Researcher: The target is a stress-response A/B barrel domain-containing protein from Schumannella, possibly one domain of it: MLRHVLIFTLKSDDPTEKAHQVAEIRAKLVGLMDVIPEIKRMDVPADSTGIPRNGDFAIDSDFDDAAGLQAYIDHPAHVEVAKFIGTLVASRAAIDFTL

The starting design is a 92-residue minibinder: MIEELAKKTVNSKNSFEVLAALEEAQSELKSDKEVAEFIKALGAEAKKYLKENEGKKVKGGFNVIQGLIDGYKEFSEKVSAKETLQDMLLAQ

Predicted starting complex, target first:
């Protein structure tokens, strides 16, 4: 099992706008599980605290292996969601690790 | 240099290598004009790849490349080529 964890900040500084954006991002990403069987788990939590040095949301996901992650990255449905997410985010940090 | 970067990107073997090649292009190309030329060169190389591989399954990473090309066309009136490349890389 390969765990794919990302933390993002959004370009927006409006808490109401950020909450709507995270909800839409989460709906699009979780919806990919319907068409991308390589996704074994997809969680998209928002930061609950509002601490300024924290990120705004995370992608916390599981794949069988690196090939599964590569297929997800290259899947046309993911490419469309990624284009959307890319317009909203200001920064990214990531770690991929085996279980 | 721009044509070589575009050929390297399209000839990459999988999506991890495509992303690495796009990051190299981001670091090597300094101006918005250079990045725009790179994305247009990607378009030319992608068309060449598709013609040479007609009827075959596209190789791993090709849809990421096509996504960048399409995103540039879709958003070029509102965002720079450099911003388009950065947005694509952040989202992966």
């Amino acid at each position: 099992m390969l765990r794919h964890v990302l933390i993002f900040t959004l370009k927006s500084d409006d808490p109401t706008e950020k909450a709507h954006q995270v909800a839409e991002i989460r709906a699009k990403l979780v919806g990919l599980m319907d068409v991308i069987p390589e996704i074994k788990r997809m969680d998209v939590p928002a930061d609950s605290t509002g601490i300024p040095r924290n990120g705004d949301f995370a992608i916390d996901s599981d794949f069988d292996d690196a090939a599964g992650l590569q297929a997800y990255i290259d899947h046309p449905a993911h490419v469309e969601v990624a284009k959307f997410i890319g317009t909203l985010v200001a920064s990214r940090a990531a770690i991929d690790f085996t279980l | 240099m721009i044509e070589e970067l575009a050929k390297k990107t399209v000839n990459s073997k999988n999506s991890f290598e495509v992303l690495a090649a796009l990051e190299e292009a981001q670091s090597e190309l300094k101006s918005d004009k250079e990045v725009a030329e790179f994305i247009k060169a990607l378009g030319a190389e992608a068309k060449k790849y598709l013609k040479e591989n007609e009827g075959k399954k596209v190789k791993g990473g090709f849809n990421v490349i096509q996504g960048l090309i399409d995103g540039y066309k879709e958003f070029s009136e509102k965002v720079s080529a450099k911003e388009t490349l950065q947005d694509m890389l952040l989202a992966q």

How does it sit?

Modeller: Every structure here, and every gain, loss or tie, is a computational estimate rather than a measurement. The binder's N14, S15, F16 and L19 lie against a target helix bearing L69, Q70 and I73. Binder residues 61 to 64, leading into helix 4, offer backbone hydrogen bonds to the target's D74. Farther along, the binder's E74 pairs with target K83, its E83 and D87 pair with target K11, and its tail meets the strand ending at R92.

Researcher: Do the binder substitutions G61M, D70T and E83K damage predicted binding?

Modeller: They do, severely, leaving no reliable pose. Binder E83 has a salt bridge to target K11, so lysine would set like charges together. Replacing G61 may also strain the loop that bonds to target D74, while D70 only grazes target K83. The round cannot separate these effects.

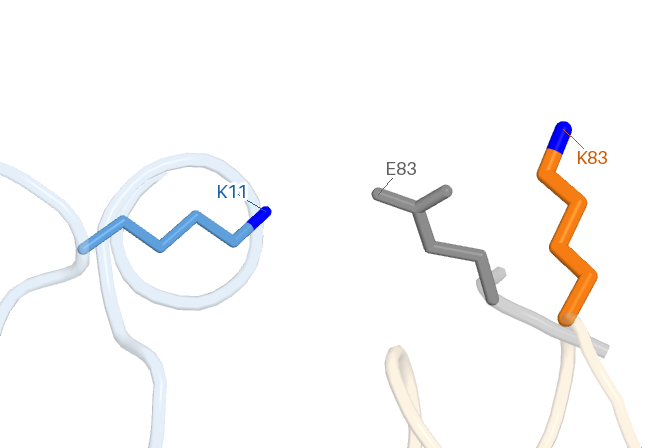
E83K beside target K11, with the old side chain gray, the new one orange and target residues blue. The close-ups each come from a single predicted structure, whose polar contacts are dashed; some don't hold up in repeat predictions, and the text doesn't count them.

Researcher: Does S15A with Q92F raise predicted binding?

Modeller: It does, and this becomes the running best. The binder's terminal F92 keeps the backbone bond to target R92 and adds packing against I73, H78, V79 and A82, a largely nonpolar patch suited to a ring. A15 gives up serine's hydrogen bond to target Q70 but still touches I73. The ring is the likelier source of the gain, though it isn't tested alone.

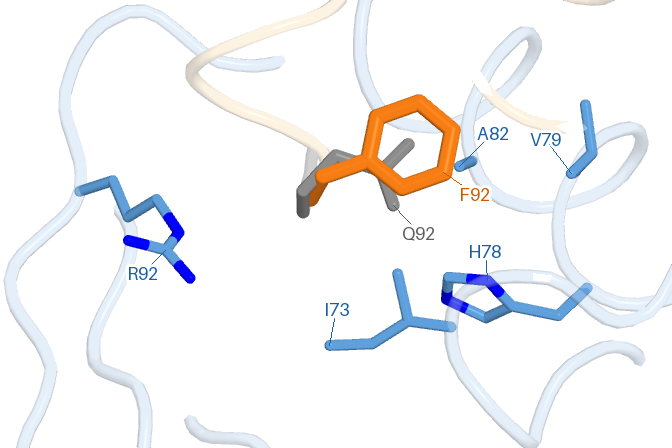
Q92F with target I73, H78, V79, A82 and R92.

Researcher: How does the A15E, L89M and L90V variant stack up against the running best?

Modeller: Far behind in the predictions, with no dependable placement. In the running best, binder L90 lies along target V89, S91 and R92, while L89 hardly reaches R92. Shorter valine may lose that fit, or glutamate may suit the spot against target I73 poorly.

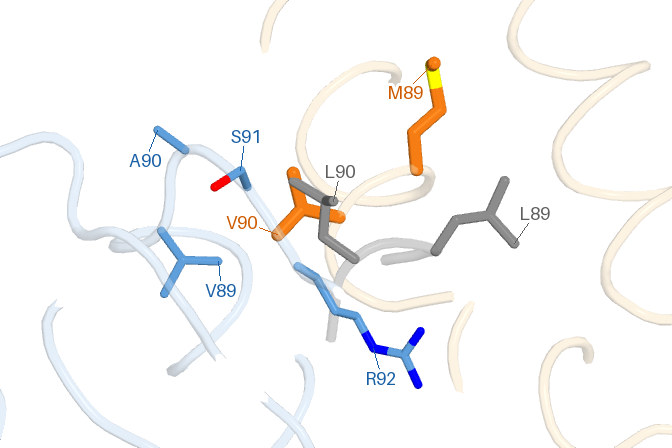
L90V and L89M with target V89, A90, S91 and R92.

Researcher: Do K47E, G71F and F75M hurt modelled binding?

Modeller: They don't; it improves, and all are carried forward. Binder G71 scarcely reaches the target, whereas F71 rests on K83 and T87, plausibly using the lysine's hydrocarbon stem. M75 touches T87 less than phenylalanine does, and binder position 47 has no lasting contact either way.

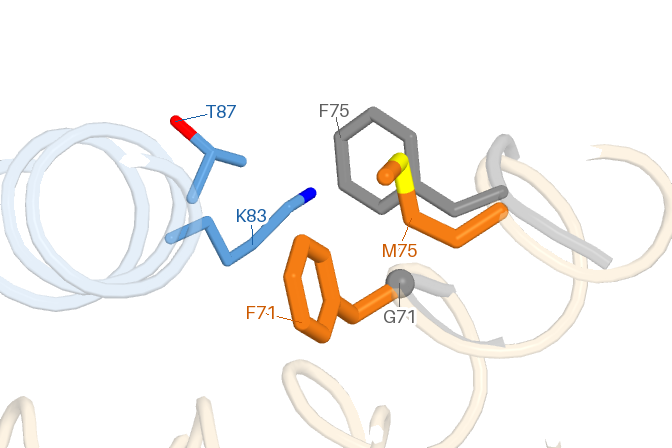
G71F and F75M with target K83 and T87.

Researcher: Is A15K with V64A expected to raise binding?

Modeller: It isn't; predicted binding falls sharply and the pose becomes uncertain. Binder V64 covers target I73 and D74, and alanine would cover less. Lysine also puts a long, charged chain where small A15 meets I73.

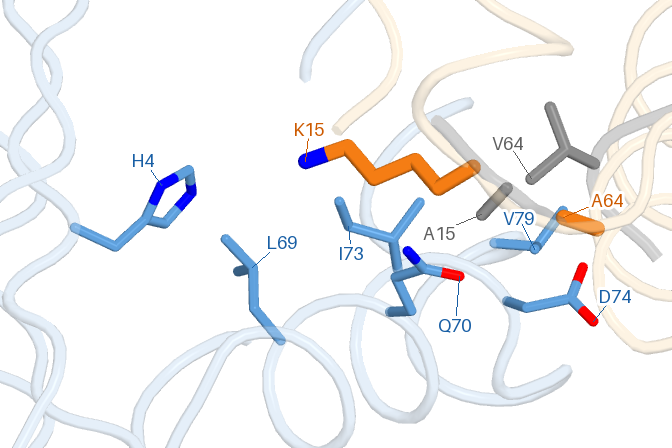
A15K and V64A, overlaid on the earlier design's pose, with target H4, L69, Q70, I73, D74 and V79.

Researcher: Where does N63E with E74Q stand against the running best?

Modeller: Far behind by prediction, without a trustworthy pose. Binder N63 hydrogen-bonds to target D74 through both backbone and side chain, and packs against P76. Glutamate lacks the side-chain donor and may repel D74. E74Q also removes the charge that pairs with target K83.

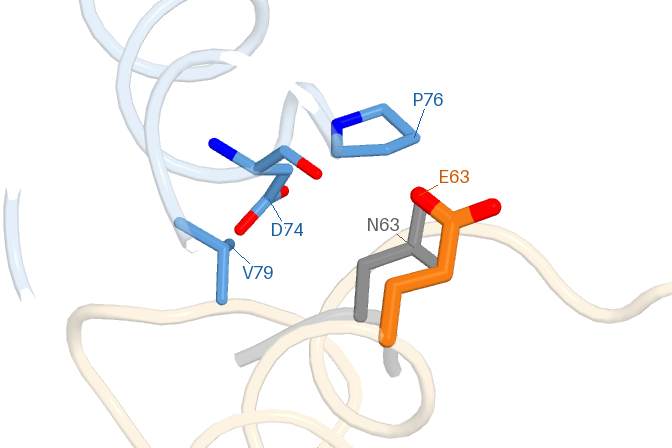
N63E with target D74, P76 and V79.

Researcher: Do V64I and M88F damage computed binding?

Modeller: They don't; it improves, making this the running best. Binder I64 keeps valine's contacts with target I73 and D74, and F88 lies against K83 as methionine does. The larger side chains may fill space better, though the contacts don't settle that. Elsewhere, binder A91 gains target I85 and A15 bonds to Q70 through its backbone, while A15 and L19 loosen from I73.

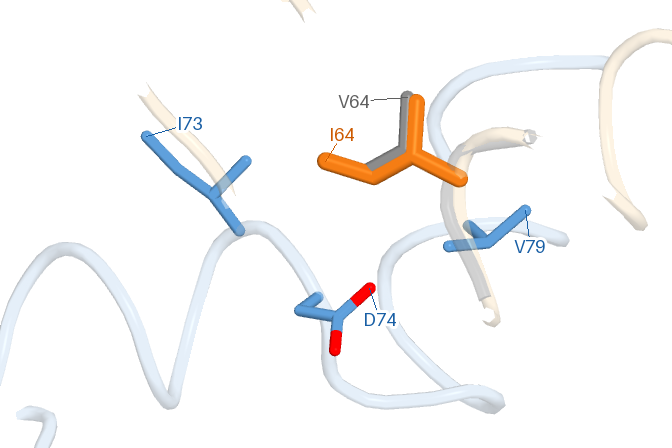
V64I with target I73, D74 and V79.

Researcher: Does F16W with G67N raise predicted binding?

Modeller: It doesn't; it lowers it greatly. Binder W16 keeps the packing on target L69, Q70 and I73 and adds a hydrogen bond to Q70. N67 reaches target V79 and bonds to K83, both of which glycine only brushes. Yet binder A15 loses Q70, and N63 loses its backbone bond to D74. The added bulk may shift the binder, costing more than the new bonds repay.

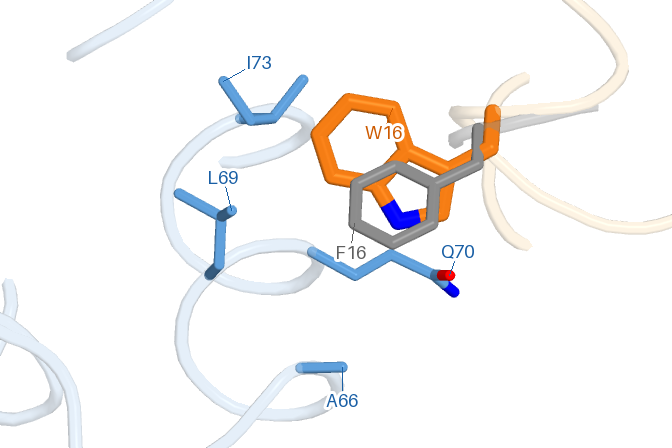
F16W with target A66, L69, Q70 and I73.

Researcher: How do I64L, F71Q and M75Y compare with the running best?

Modeller: They are predicted to fall behind it. Binder L64 keeps its backbone bond to target D74 but stops packing against it. Q71 retains only K83, and Y75 makes no stable contact, so both let go of target T87. The salt bridge to K83 also disappears. Thinner nonpolar coverage is a plausible cause.

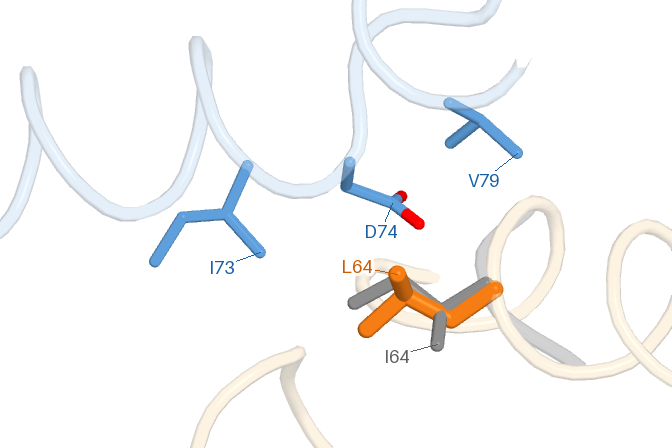
I64L with target I73, D74 and V79.

Researcher: Do N14Q, L19H and F88T harm modelled binding?

Modeller: They do, badly, and no convincing pose emerges. In the running best, binder N14 rests on target Q70, L19 skims I73, and F88 covers K83. Small, polar threonine would struggle to replace that ring, but any of the substitutions could contribute.

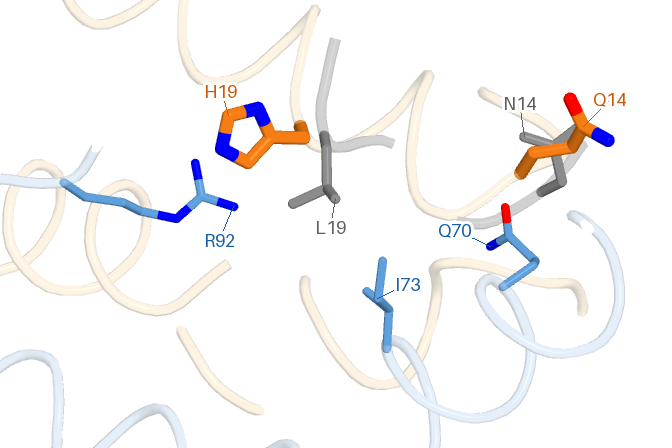
N14Q and L19H with target Q70, I73 and R92.

Researcher: Is binding predicted to rise with F16R and F71W?

Modeller: It isn't; it drops steeply. Binder F16 spans target L69, Q70 and I73, whereas R16 only grazes Q70. W71 keeps the contacts with K83 and T87, so suspicion falls on arginine, a poor match for leucine and isoleucine.

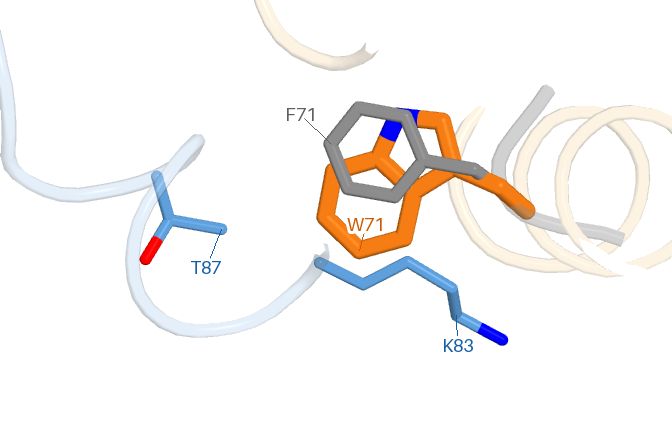
F71W with target K83 and T87.

Researcher: How does N14S, D87Y and F88L stack up against the running best?

Modeller: Far behind in predicted binding. Binder Y87 trades the salt bridge with target K11 for a hydrogen bond and packing. The smaller S14 and L88 nearly lose Q70 and K83, respectively. Binder I64 also loses I73 and its bond to D74, suggesting the disturbance spreads across the interface.

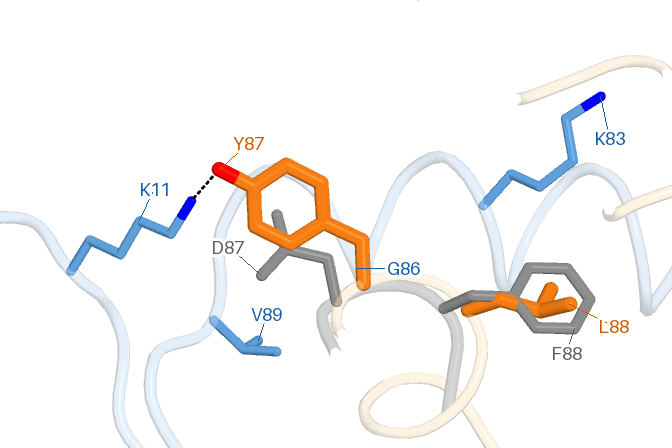
D87Y and F88L with target K11, K83, G86 and V89.

Researcher: Does F71W with L90I damage predicted binding?

Modeller: It doesn't; binding is about stable, and the running best stays. Binder W71 again covers target K83 and T87. I90 keeps V89, S91 and the backbone bond to R92, exchanging A90 for G86. The salt bridge to K83 goes, though binder G67 gains a backbone bond there. Tryptophan seems tolerated, which further implicates F16R in the earlier drop.

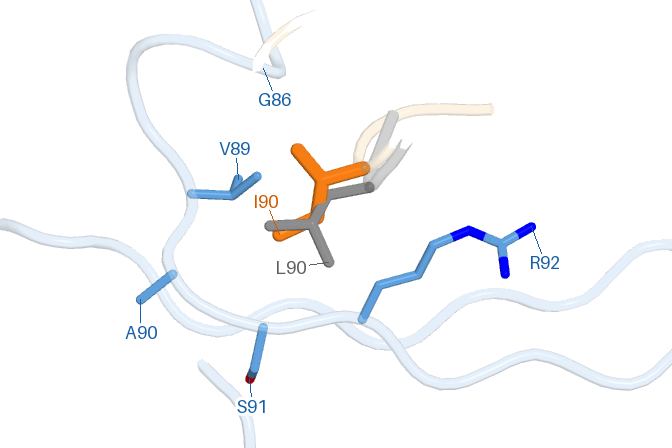
L90I with target G86, V89, A90, S91 and R92.

Researcher: Do A15R, G67Y and F92I raise computed binding?

Modeller: They don't; it falls a long way, with no credible pose. Large side chains replace binder A15, against target Q70, and G67, near V79 and K83, so crowding is plausible. Isoleucine also removes the ring from the patch around target H78.

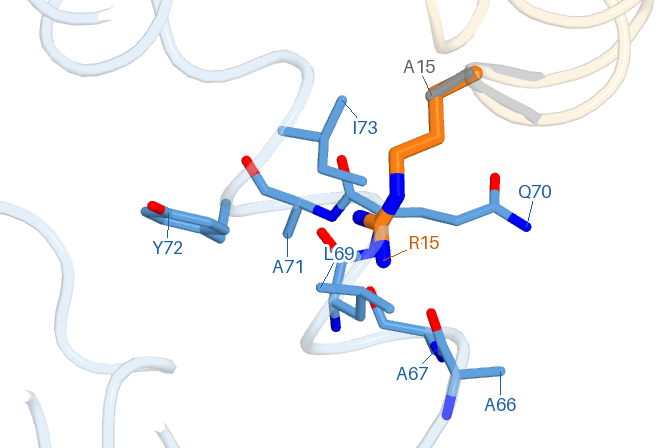
A15R, overlaid on the earlier design's pose, with target A66, A67, L69, Q70, A71, Y72 and I73.

Researcher: Where does F88L with F92Q stand against the running best?

Modeller: Behind it, by prediction. Binder L88 hardly touches target K83, and Q92 makes only glancing contacts in place of the ring's packing and backbone bond. The loss is milder than in the other F88L round, hinting that D87Y or N14S adds to the harm there.

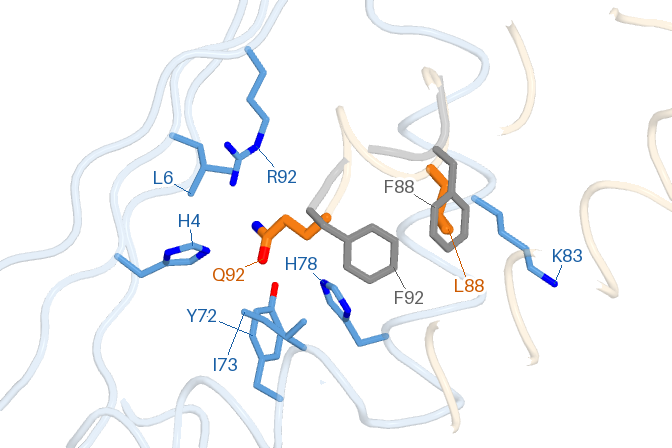
F92Q and F88L with target H4, L6, Y72, I73, H78, K83 and R92.

Researcher: Do F71D and F92Q weaken predicted binding?

Modeller: They do. Binder D71 touches target K83 without forming a salt bridge and loses T87. Q92 again only skims the patch that phenylalanine fills, and binder E83 loses target K11. Both F92Q rounds fall behind, consistent with the ring mattering, though neither isolates it.

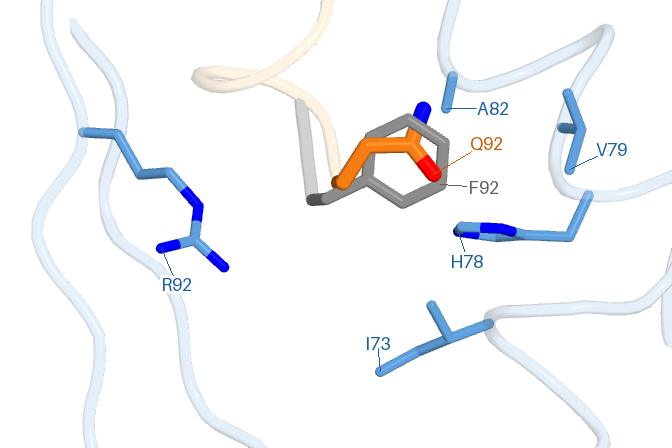
F92Q with target I73, H78, V79, A82 and R92.

Researcher: Which design is best overall?

Modeller: The one carrying S15A, K47E, V64I, G71F, F75M, M88F and Q92F. Its modelled interface is confident, and its predicted binding is far better than the start's.

Its sequence is: MIEELAKKTVNSKNAFEVLAALEEAQSELKSDKEVAEFIKALGAEAEKYLKENEGKKVKGGFNIIQGLIDFYKEMSEKVSAKETLQDFLLAF

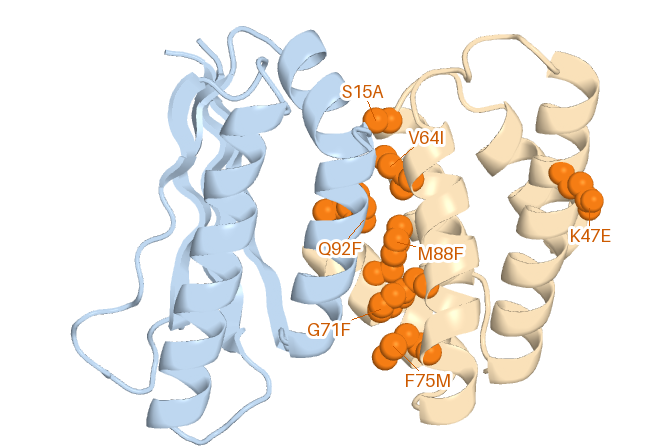
The whole final complex, target pale blue and binder pale orange, with side chains that differ from the start as orange spheres.

Researcher: What does this target want from a binder?

Modeller: The predictions favor nonpolar coverage of its helices: phenylalanine at binder 16 against L69, Q70 and I73, isoleucine at 64 against I73 and D74, and phenylalanine at 92 against I73, H78, V79 and A82. They favor rings at binder 71 and 88 around target K83, and leucine or isoleucine at 90 along the strand. The favored polar contacts are binder G61, N63 and I64 bonding to target D74, and acids at binder 83 and 87 facing K11.

Most substitutions come in groups, so the warnings are inferences. The predictions disfavor long charged side chains at binder 15 and 16, anything larger than glycine at 67, like charges facing target D74 or K11, and smaller or polar replacements for the rings.